Client: The target is a tyrosine-protein phosphatase from Eubacteriales: MHIKRYRFSEVFNFRDMGGLYAGNGKAVKWNLLFRSDKLNGVLKEEWEVIKKAGAKTIIDMRSEEEVKMFPDNCPKDFNYIHFPLVEDNLSFNNISSPSMQAFAESVAEGYKNIILSHGENLAEVINIIADSVKDGGVLFHCTSGKDRTGVVASVLYYMLGVSEEDIIADYEVSYTYNKNRADKFMNDFPQYRKYRSVVLSEAETMCELIKLYKDKDIENYLISKGMKKQSLEDLEEKLLEDC

The starting minibinder, 66 residues long, is: MSVIDIIDGFAMKLAKELVKTGKYTEDEAIEIVQEEYVDIQPLIREGEDSEAMRRLVEAIEEVRAS

Predicted complex (target, then binder):
């Protein structure tokens, strides 16, 4: 039996990336790639569920500041790798900042900036995932599991051959899984309602990103930024199965 | 971003304001915010401006002095 989405007490966006059709009679394997929100609230018994699911390596893509304030508390038998996808210059720690207000005008442009201005970090995260998955399941995450994690997840799915509709649907569920908390927050703190568009995970945002992947030839772009050709070959071999 | 990002951003900003008082190291400020984290979330209603932050720092210091 496979579980797609795991329900934890303080982690809401934890899911297995497997079970999607990748074309040419192949599908993405279960129990090898996972994505989530931050793990600092994971209970001891919930860590055992994560371990039993097959996760062996945790890749924390948050800034140093985020990790220091909200450490994952991951048990020592996991391989913990801290690799910030975006260092502090696109931080969400000041909601009133000009950068956050520009992001509210276009979430998609924020994501494109991650790819175009931090492409070396994106390439290296993919190399780390490819190396780590050889030793067991890999869980990568940021704070919300939506933005930084969503960029990495969508690039991986795209390069593995997952359909555009399934990539879009995978992105869209992040808001759905956080909806009750988001609604409660906006009711409790009306001054933050002006940022509602930033907390959504809209199909149109991912459509723009997939267009960028095509226009840039994302695979070759990432190779030019330091992704190893062997990394993509290893990911295809490890993650795809005949179906 | 999610609402978690907003809450976490508030916590990190408060730690920086504690350091600005000159009374705490970064590590001490982080520890203080971590200990008070559950209690500070309702204070997001006060806002993030300098006056709101000053009042929150004073409230935290009062709780710790008792």
């Amino acid at each position: 039996m496979h579980i797609k989405r795991y329900r934890f007490s303080e982690v809401f966006n934890f899911r297995d990336m497997g079970g999607l059709y990748a074309g040419n009679g192949k599908a993405v394997k279960w129990n090898l790639l996972f994505r989530s929100d931050k793990l600092n609230g994971v209970l001891k018994e919930e860590w055992e569920v994560i371990k039993k699911a097959g996760a062996k390596t945790i890749i924390d893509m948050r800034s140093e500041e985020e990790v220091k304030m909200f450490p994952d508390n991951c048990p020592k038998d996991f391989n913990y790798i801290h690799f910030p996808l975006v260092e502090d210059n696109l931080s969400f720690n000041n909601i009133s900042s000009p950068s956050m207000q520009a992001f509210a005008e276009s979430v998609a442009e924020g994501y494109k900036n991650i790819i175009l201005s931090h492409g070396e970090n994106l390439a290296e995260v993919i190399n780390i995932i490819a190396d780590s998955v050889k030793d067991g399941g890999v869980l990568f995450h940021c704070t919300s599991g939506k933005d930084r994690t969503g960029v990495v997840a969508s690039v991986l799915y795209y390069m593995l051959g997952v359909s555009e509709e399934d990539i879009i649907a995978d992105y869209e569920v992040s808001y759905t899984y956080n909806k009750n908390r988001a609604d409660k927050f906006m009711n409790d703190f009306p001054q933050y309602r002006k940022y509602r568009s930033v907390v959504l995970s809209e199909a149109e945002t991912m459509c723009e990103l997939i267009k960028l992947y095509k226009d840039k030839d994302i695979e070759n772009y990432l190779i030019s930024k330091g992704m190893k050709k062997q990394s993509l070959e290893d990911l295809e071999e490890k993650l795809l199965e005949d179906c | 971003m999610s609402v978690i990002d907003i809450i976490d951003g508030f916590a990190m900003k408060l730690a920086k304001e504690l350091v600005k008082t000159g009374k705490y190291t970064e590590d001490e400020a982080i520890e203080i915010v971590q200990e008070e984290y559950v209690d500070i979330q309702p204070l997001i209603r006060e806002g993030e401006d300098s006056e709101a932050m000053r009042r929150l720092v004073e409230a935290i210091e009062e709780v710790r002095a008792s």

Where does it sit?

Consultant: Binder M1 lies among target F92, M100 and V198, and the first helix runs past target F185, T143 and F70. The second helix reaches target K68 and M69 at one end, F189 and Y192 at the other. All structures and binding outcomes here are computer predictions, not measurements.

Client: What does D27Q do?

Consultant: Expected binding is about the same, so the parent sequence stays. Neither aspartate nor glutamine at this second-helix position holds a steady target contact, which probably explains the indifference to charge.

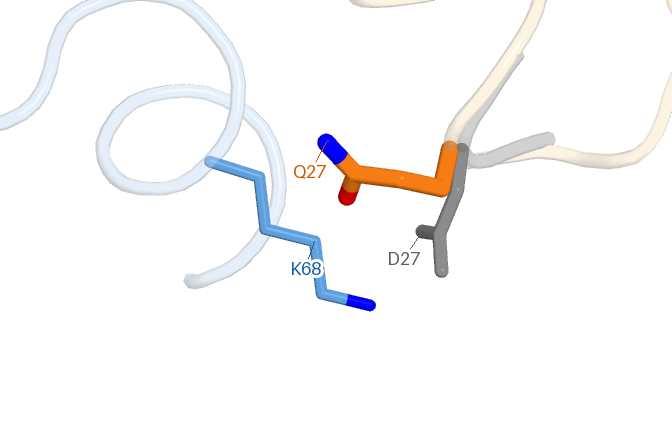
D27Q near target K68, with the old side chain gray, the new one orange and target residues blue. Each close-up shows one of several predicted models, with close polar atoms joined by dashes; the discussion ignores those that don't recur across predictions.

Client: And I44N?

Consultant: That variant is expected to be a weaker binder and is dropped. Binder I44 rests against target F189 and Y192, whereas asparagine finds no lasting partner. A small polar amide seems a poor match for those aromatic rings.

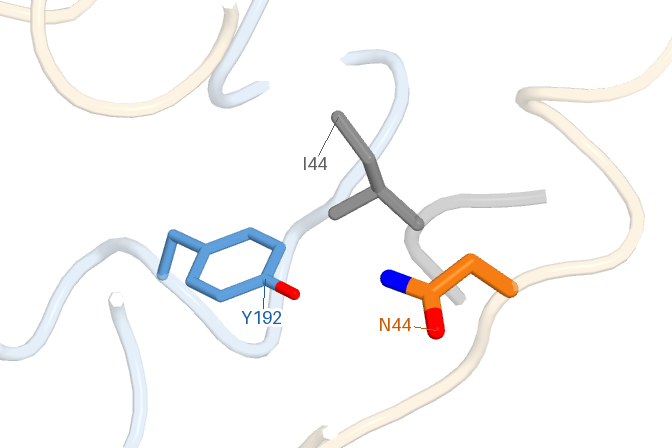
I44N with target Y192, the old binder overlaid on the new pose.

Client: How about M1K, R45F and E48I?

Consultant: A much weaker binder is expected, with no reliable placement, so the parent sequence stands. Lysine would bring charge into M1's greasy pocket. Binder R45 and E48 also give up side chains that hydrogen-bond to target D188's backbone and Y192, respectively. Any of these could matter.

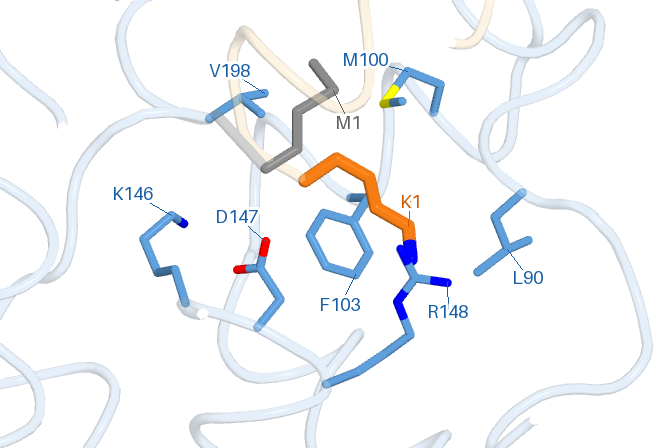
M1K with target residues including M100, F103 and V198.

Client: What about D8Y, M12N and E26D?

Consultant: This is also expected to bind far more weakly, and is discarded. Its position is uncertain, but the old contacts show what is at stake: binder D8 and E26 form salt bridges with target K38 and K68, and binder M12 covers target E65, E66 and M69.

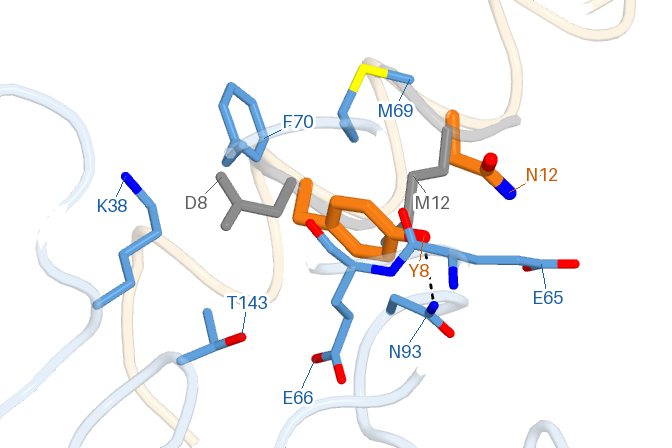
D8Y and M12N with target residues including K38, M69 and F70.

Client: Suppose we take M1E, S2L and I44V?

Consultant: Expect a far weaker binder without a dependable pose; none is kept. Glutamate replaces the pocket-filling methionine near acidic target D147, and valine shortens the binder's reach toward target F189. Both are plausible costs, while binder S2 only grazes the target to begin with.

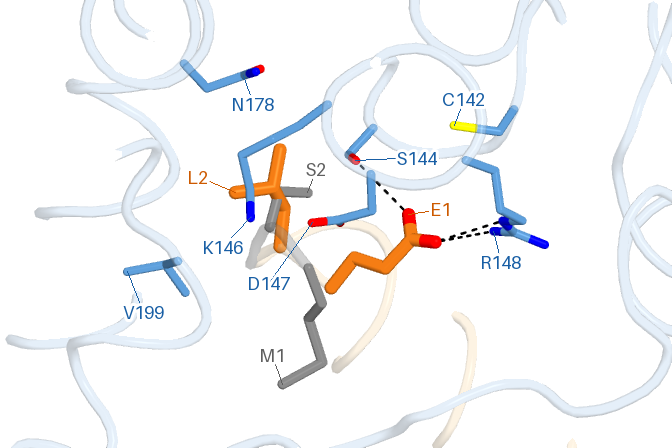
M1E and S2L with target residues including K146, D147 and V199.

Client: And K13Q alone?

Consultant: It is expected to be a stronger binder and becomes the parent sequence. Lysine on the first helix brushes target N93 and N94, and glutamine just brushes N93, so local contacts explain little. Binder F10 newly meets target I95 and Y192, suggesting an indirect benefit.

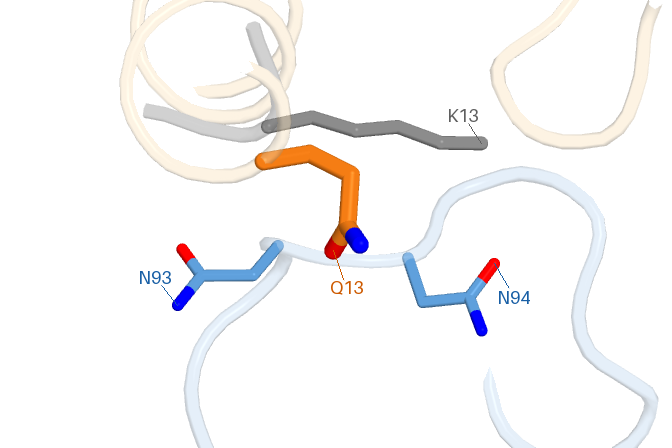
K13Q beside target N93 and N94.

Client: What follows from D5E, D8Q and M12R?

Consultant: The expectation is a much weaker binder with no trustworthy pose, so we keep the parent sequence. There, binder D5 pairs with target R148 and binder D8 with target K38. Lengthening one acid, neutralizing the other and putting charge at position 12 could each disturb the first helix's fit.

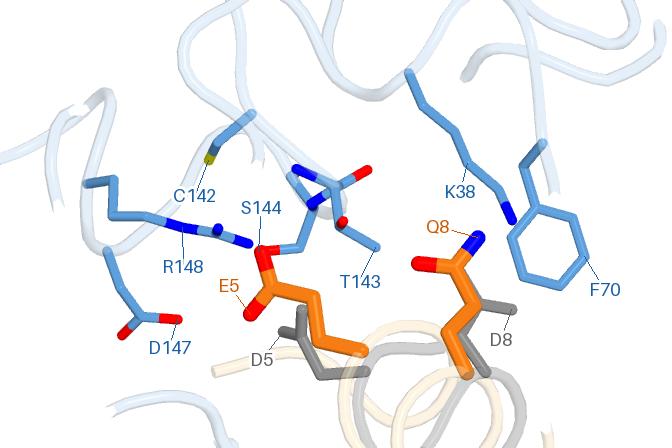
D5E and D8Q overlaid on the earlier pose, with target residues including K38 and R148.

Client: How do M1F, M12R and M53F fare?

Consultant: Together they are expected to give a far weaker binder, and are set aside. Binder F1 keeps methionine's contacts and adds target F103. Binder R12 stays by target E65, E66 and M69 but loses N93, and position 53 makes no steady contact either way. Binder F10 loses its partners, though no single mutation can be blamed.

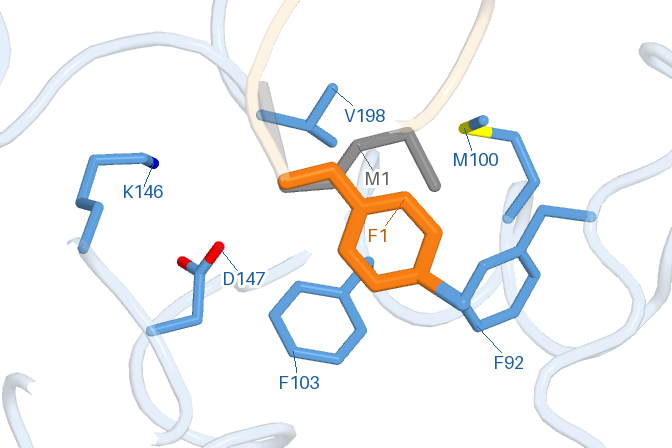
M1F with target residues including F92, M100 and F103.

Client: And Q34N, I44K and R45P?

Consultant: Much weaker binding is expected, leaving the parent sequence unchanged. Binder N34 keeps a hydrogen bond to target M69's backbone but loses K68's. Lysine at 44 abandons target F185, F189 and Y192, and proline at 45 leaves F189 and may strain the helix. Losing that aromatic patch is a likely cost.

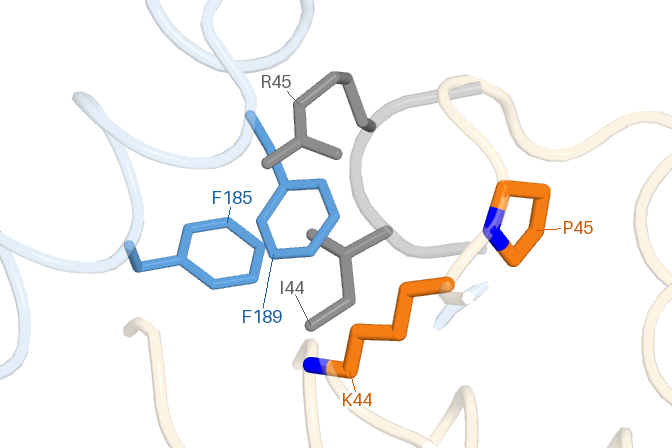
I44K and R45P with target F185 and F189, the old binder overlaid on the new pose.

Client: What happens with G9T, A11L and E26D?

Consultant: This variant is expected to be a far weaker binder and is not retained. All three positions gain contact: binder T9 with target I95 and M100, L11 with target F70, and D26 with target K68. But the pose shifts, and binder M1 loses target M100 and its backbone bonds to K146 and D147. Added bulk on the first helix may displace it.

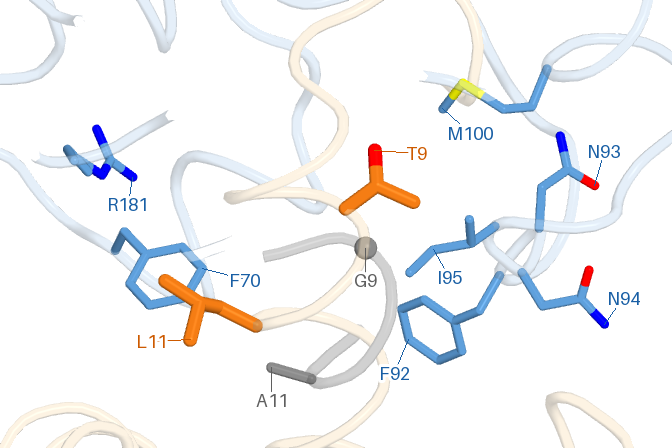
G9T and A11L with target residues including F70, I95 and M100.

Client: How about K16L, V33K and E48I?

Consultant: They are expected to make a much weaker binder, with no settled pose, and are dropped. Binder K16 gives up a salt bridge to target E65, and E48 its hydrogen bonds around target S96. Lysine at 33 puts charge where valine meets target M69. Each is a possible mismatch in polarity.

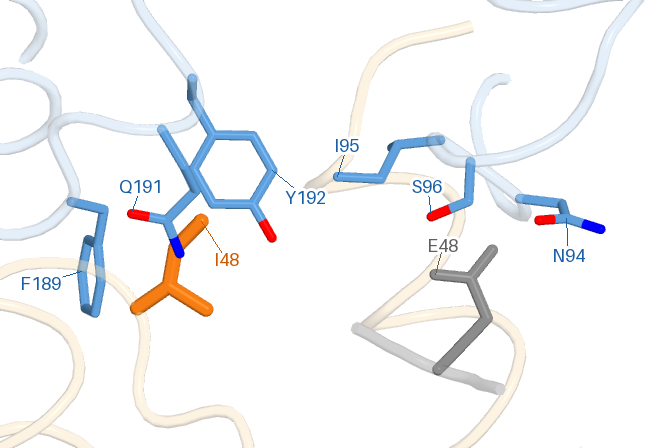
E48I overlaid on the earlier pose, with target residues including I95 and S96.

Client: And Q13L?

Consultant: A weaker binder is expected, so glutamine stays. Leucine lies more closely against target N93, yet binder F10 loses target I95 and Y192. This position may suit a neutral polar side chain better than a greasy one.

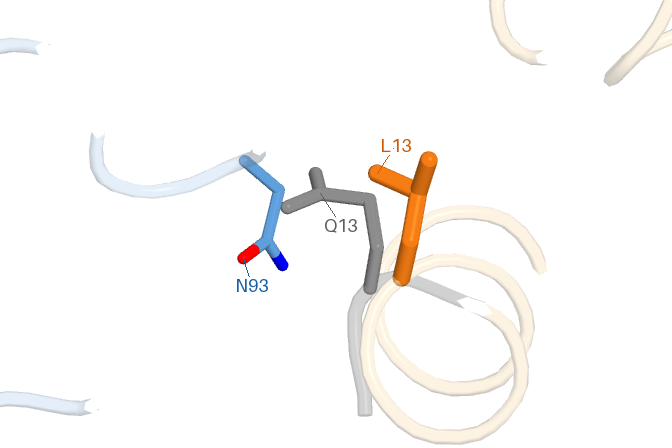
Q13L beside target N93.

Client: What of D5P, D8E and A11N?

Consultant: Expected binding is far weaker and the placement unreliable, so none carries forward. Proline removes binder D5's salt bridge to target R148 and could distort the first helix. The other mutations enlarge side chains beside target F70, where room may be limited.

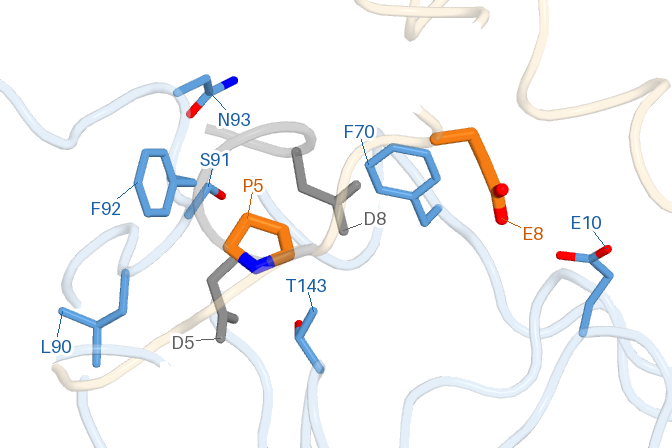
D5P and D8E with target residues including F70 and T143.

Client: And F10K, M12L and Q13K?

Consultant: We expect a much weaker binder with no convincing pose, and the parent sequence holds. Lysine replaces the ring touching target I95 and Y192, branched leucine replaces flexible methionine against target M69, and position 13 regains its charge. Their effects cannot be separated.

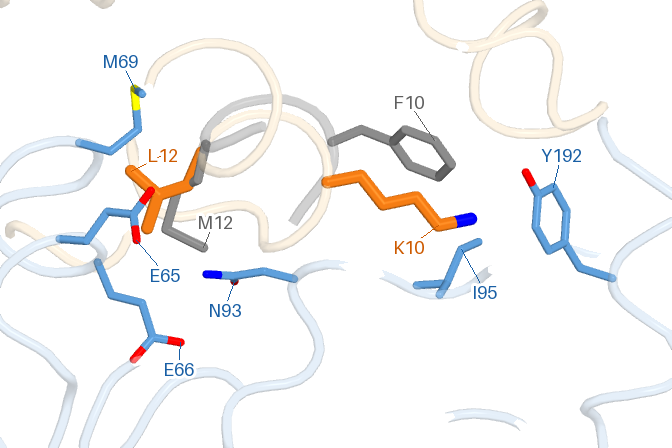
M12L and F10K overlaid on the earlier pose, with target residues including M69, I95 and Y192.

Client: What do M1F, Q13N and Q34K give?

Consultant: This variant is expected to be a stronger binder, and all three mutations enter the parent sequence. Binder F1 adds target L90, S91 and F103 while keeping its backbone bonds. Binder N13 settles against target N93, and binder K34 bonds to target K68's backbone while leaning on M69. A fuller pocket may help, but the pose shifts and M1F also appears in a weaker variant, so credit stays with the combination.

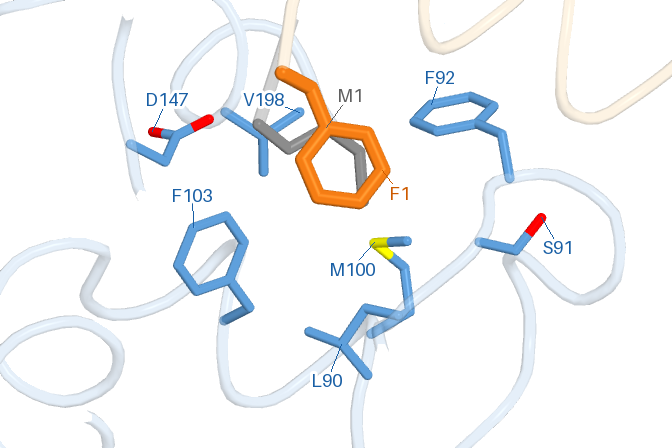
M1F with target residues including L90, F92 and F103.

Client: And M12R, K16R and M53F?

Consultant: The result is expected to be a far weaker binder and is not adopted. Binder R12 gains a hydrogen bond to target N93 but loses F70, and binder R16 forms a salt bridge with target E65. The pose moves, and phenylalanine at 53 loses methionine's contacts with target F185, F189 and Y192. The polar gains apparently cannot offset the lost hydrophobic contact.

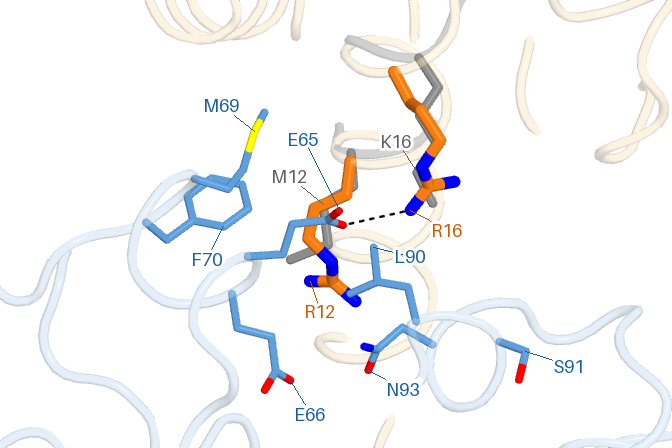
M12R and K16R with target residues including E65, F70 and N93.

Client: Which design is best overall?

Consultant: The one carrying M1F, K13N and Q34K relative to the start, which is expected to be a much stronger binder and has a confidently modelled interface: FSVIDIIDGFAMNLAKELVKTGKYTEDEAIEIVKEEYVDIQPLIREGEDSEAMRRLVEAIEEVRAS

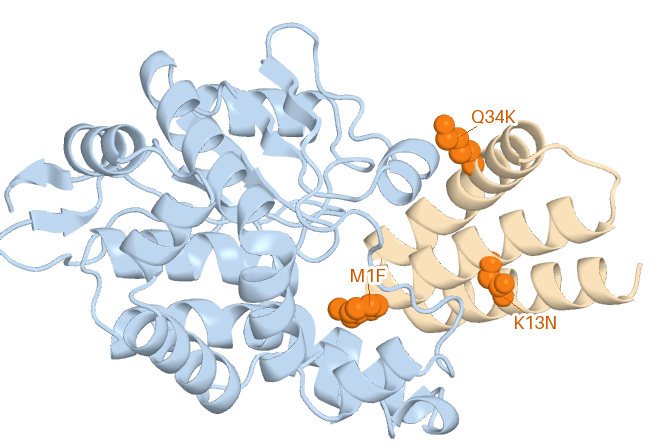
The final complex, with the target pale blue, the binder pale orange and side chains differing from the start as orange spheres.

Client: So what does this target want?

Consultant: The predictions favor a large hydrophobic residue at binder position 1, among target F92, M100, F103 and V198, with its backbone bonded to K146, D147 and V198. They favor nonpolar cover for target M69 and F70 from binder A11, M12, I30 and V33, and for target F185, F189 and Y192 from binder V3, I6, F10 and M53. Binder position 44 does best as isoleucine, which finally rests against target F12.

Around these, the favored design has binder D8 paired with target K38, a neutral amide at 13 beside target N93, and lysine at 34 reaching target K68's backbone. The predictions discourage asparagine at 44 and leucine at 13. On evidence from combined mutations only, they also discourage charge at 1, replacing D8 or M12, proline in the helices, and extra bulk at 9 and 11.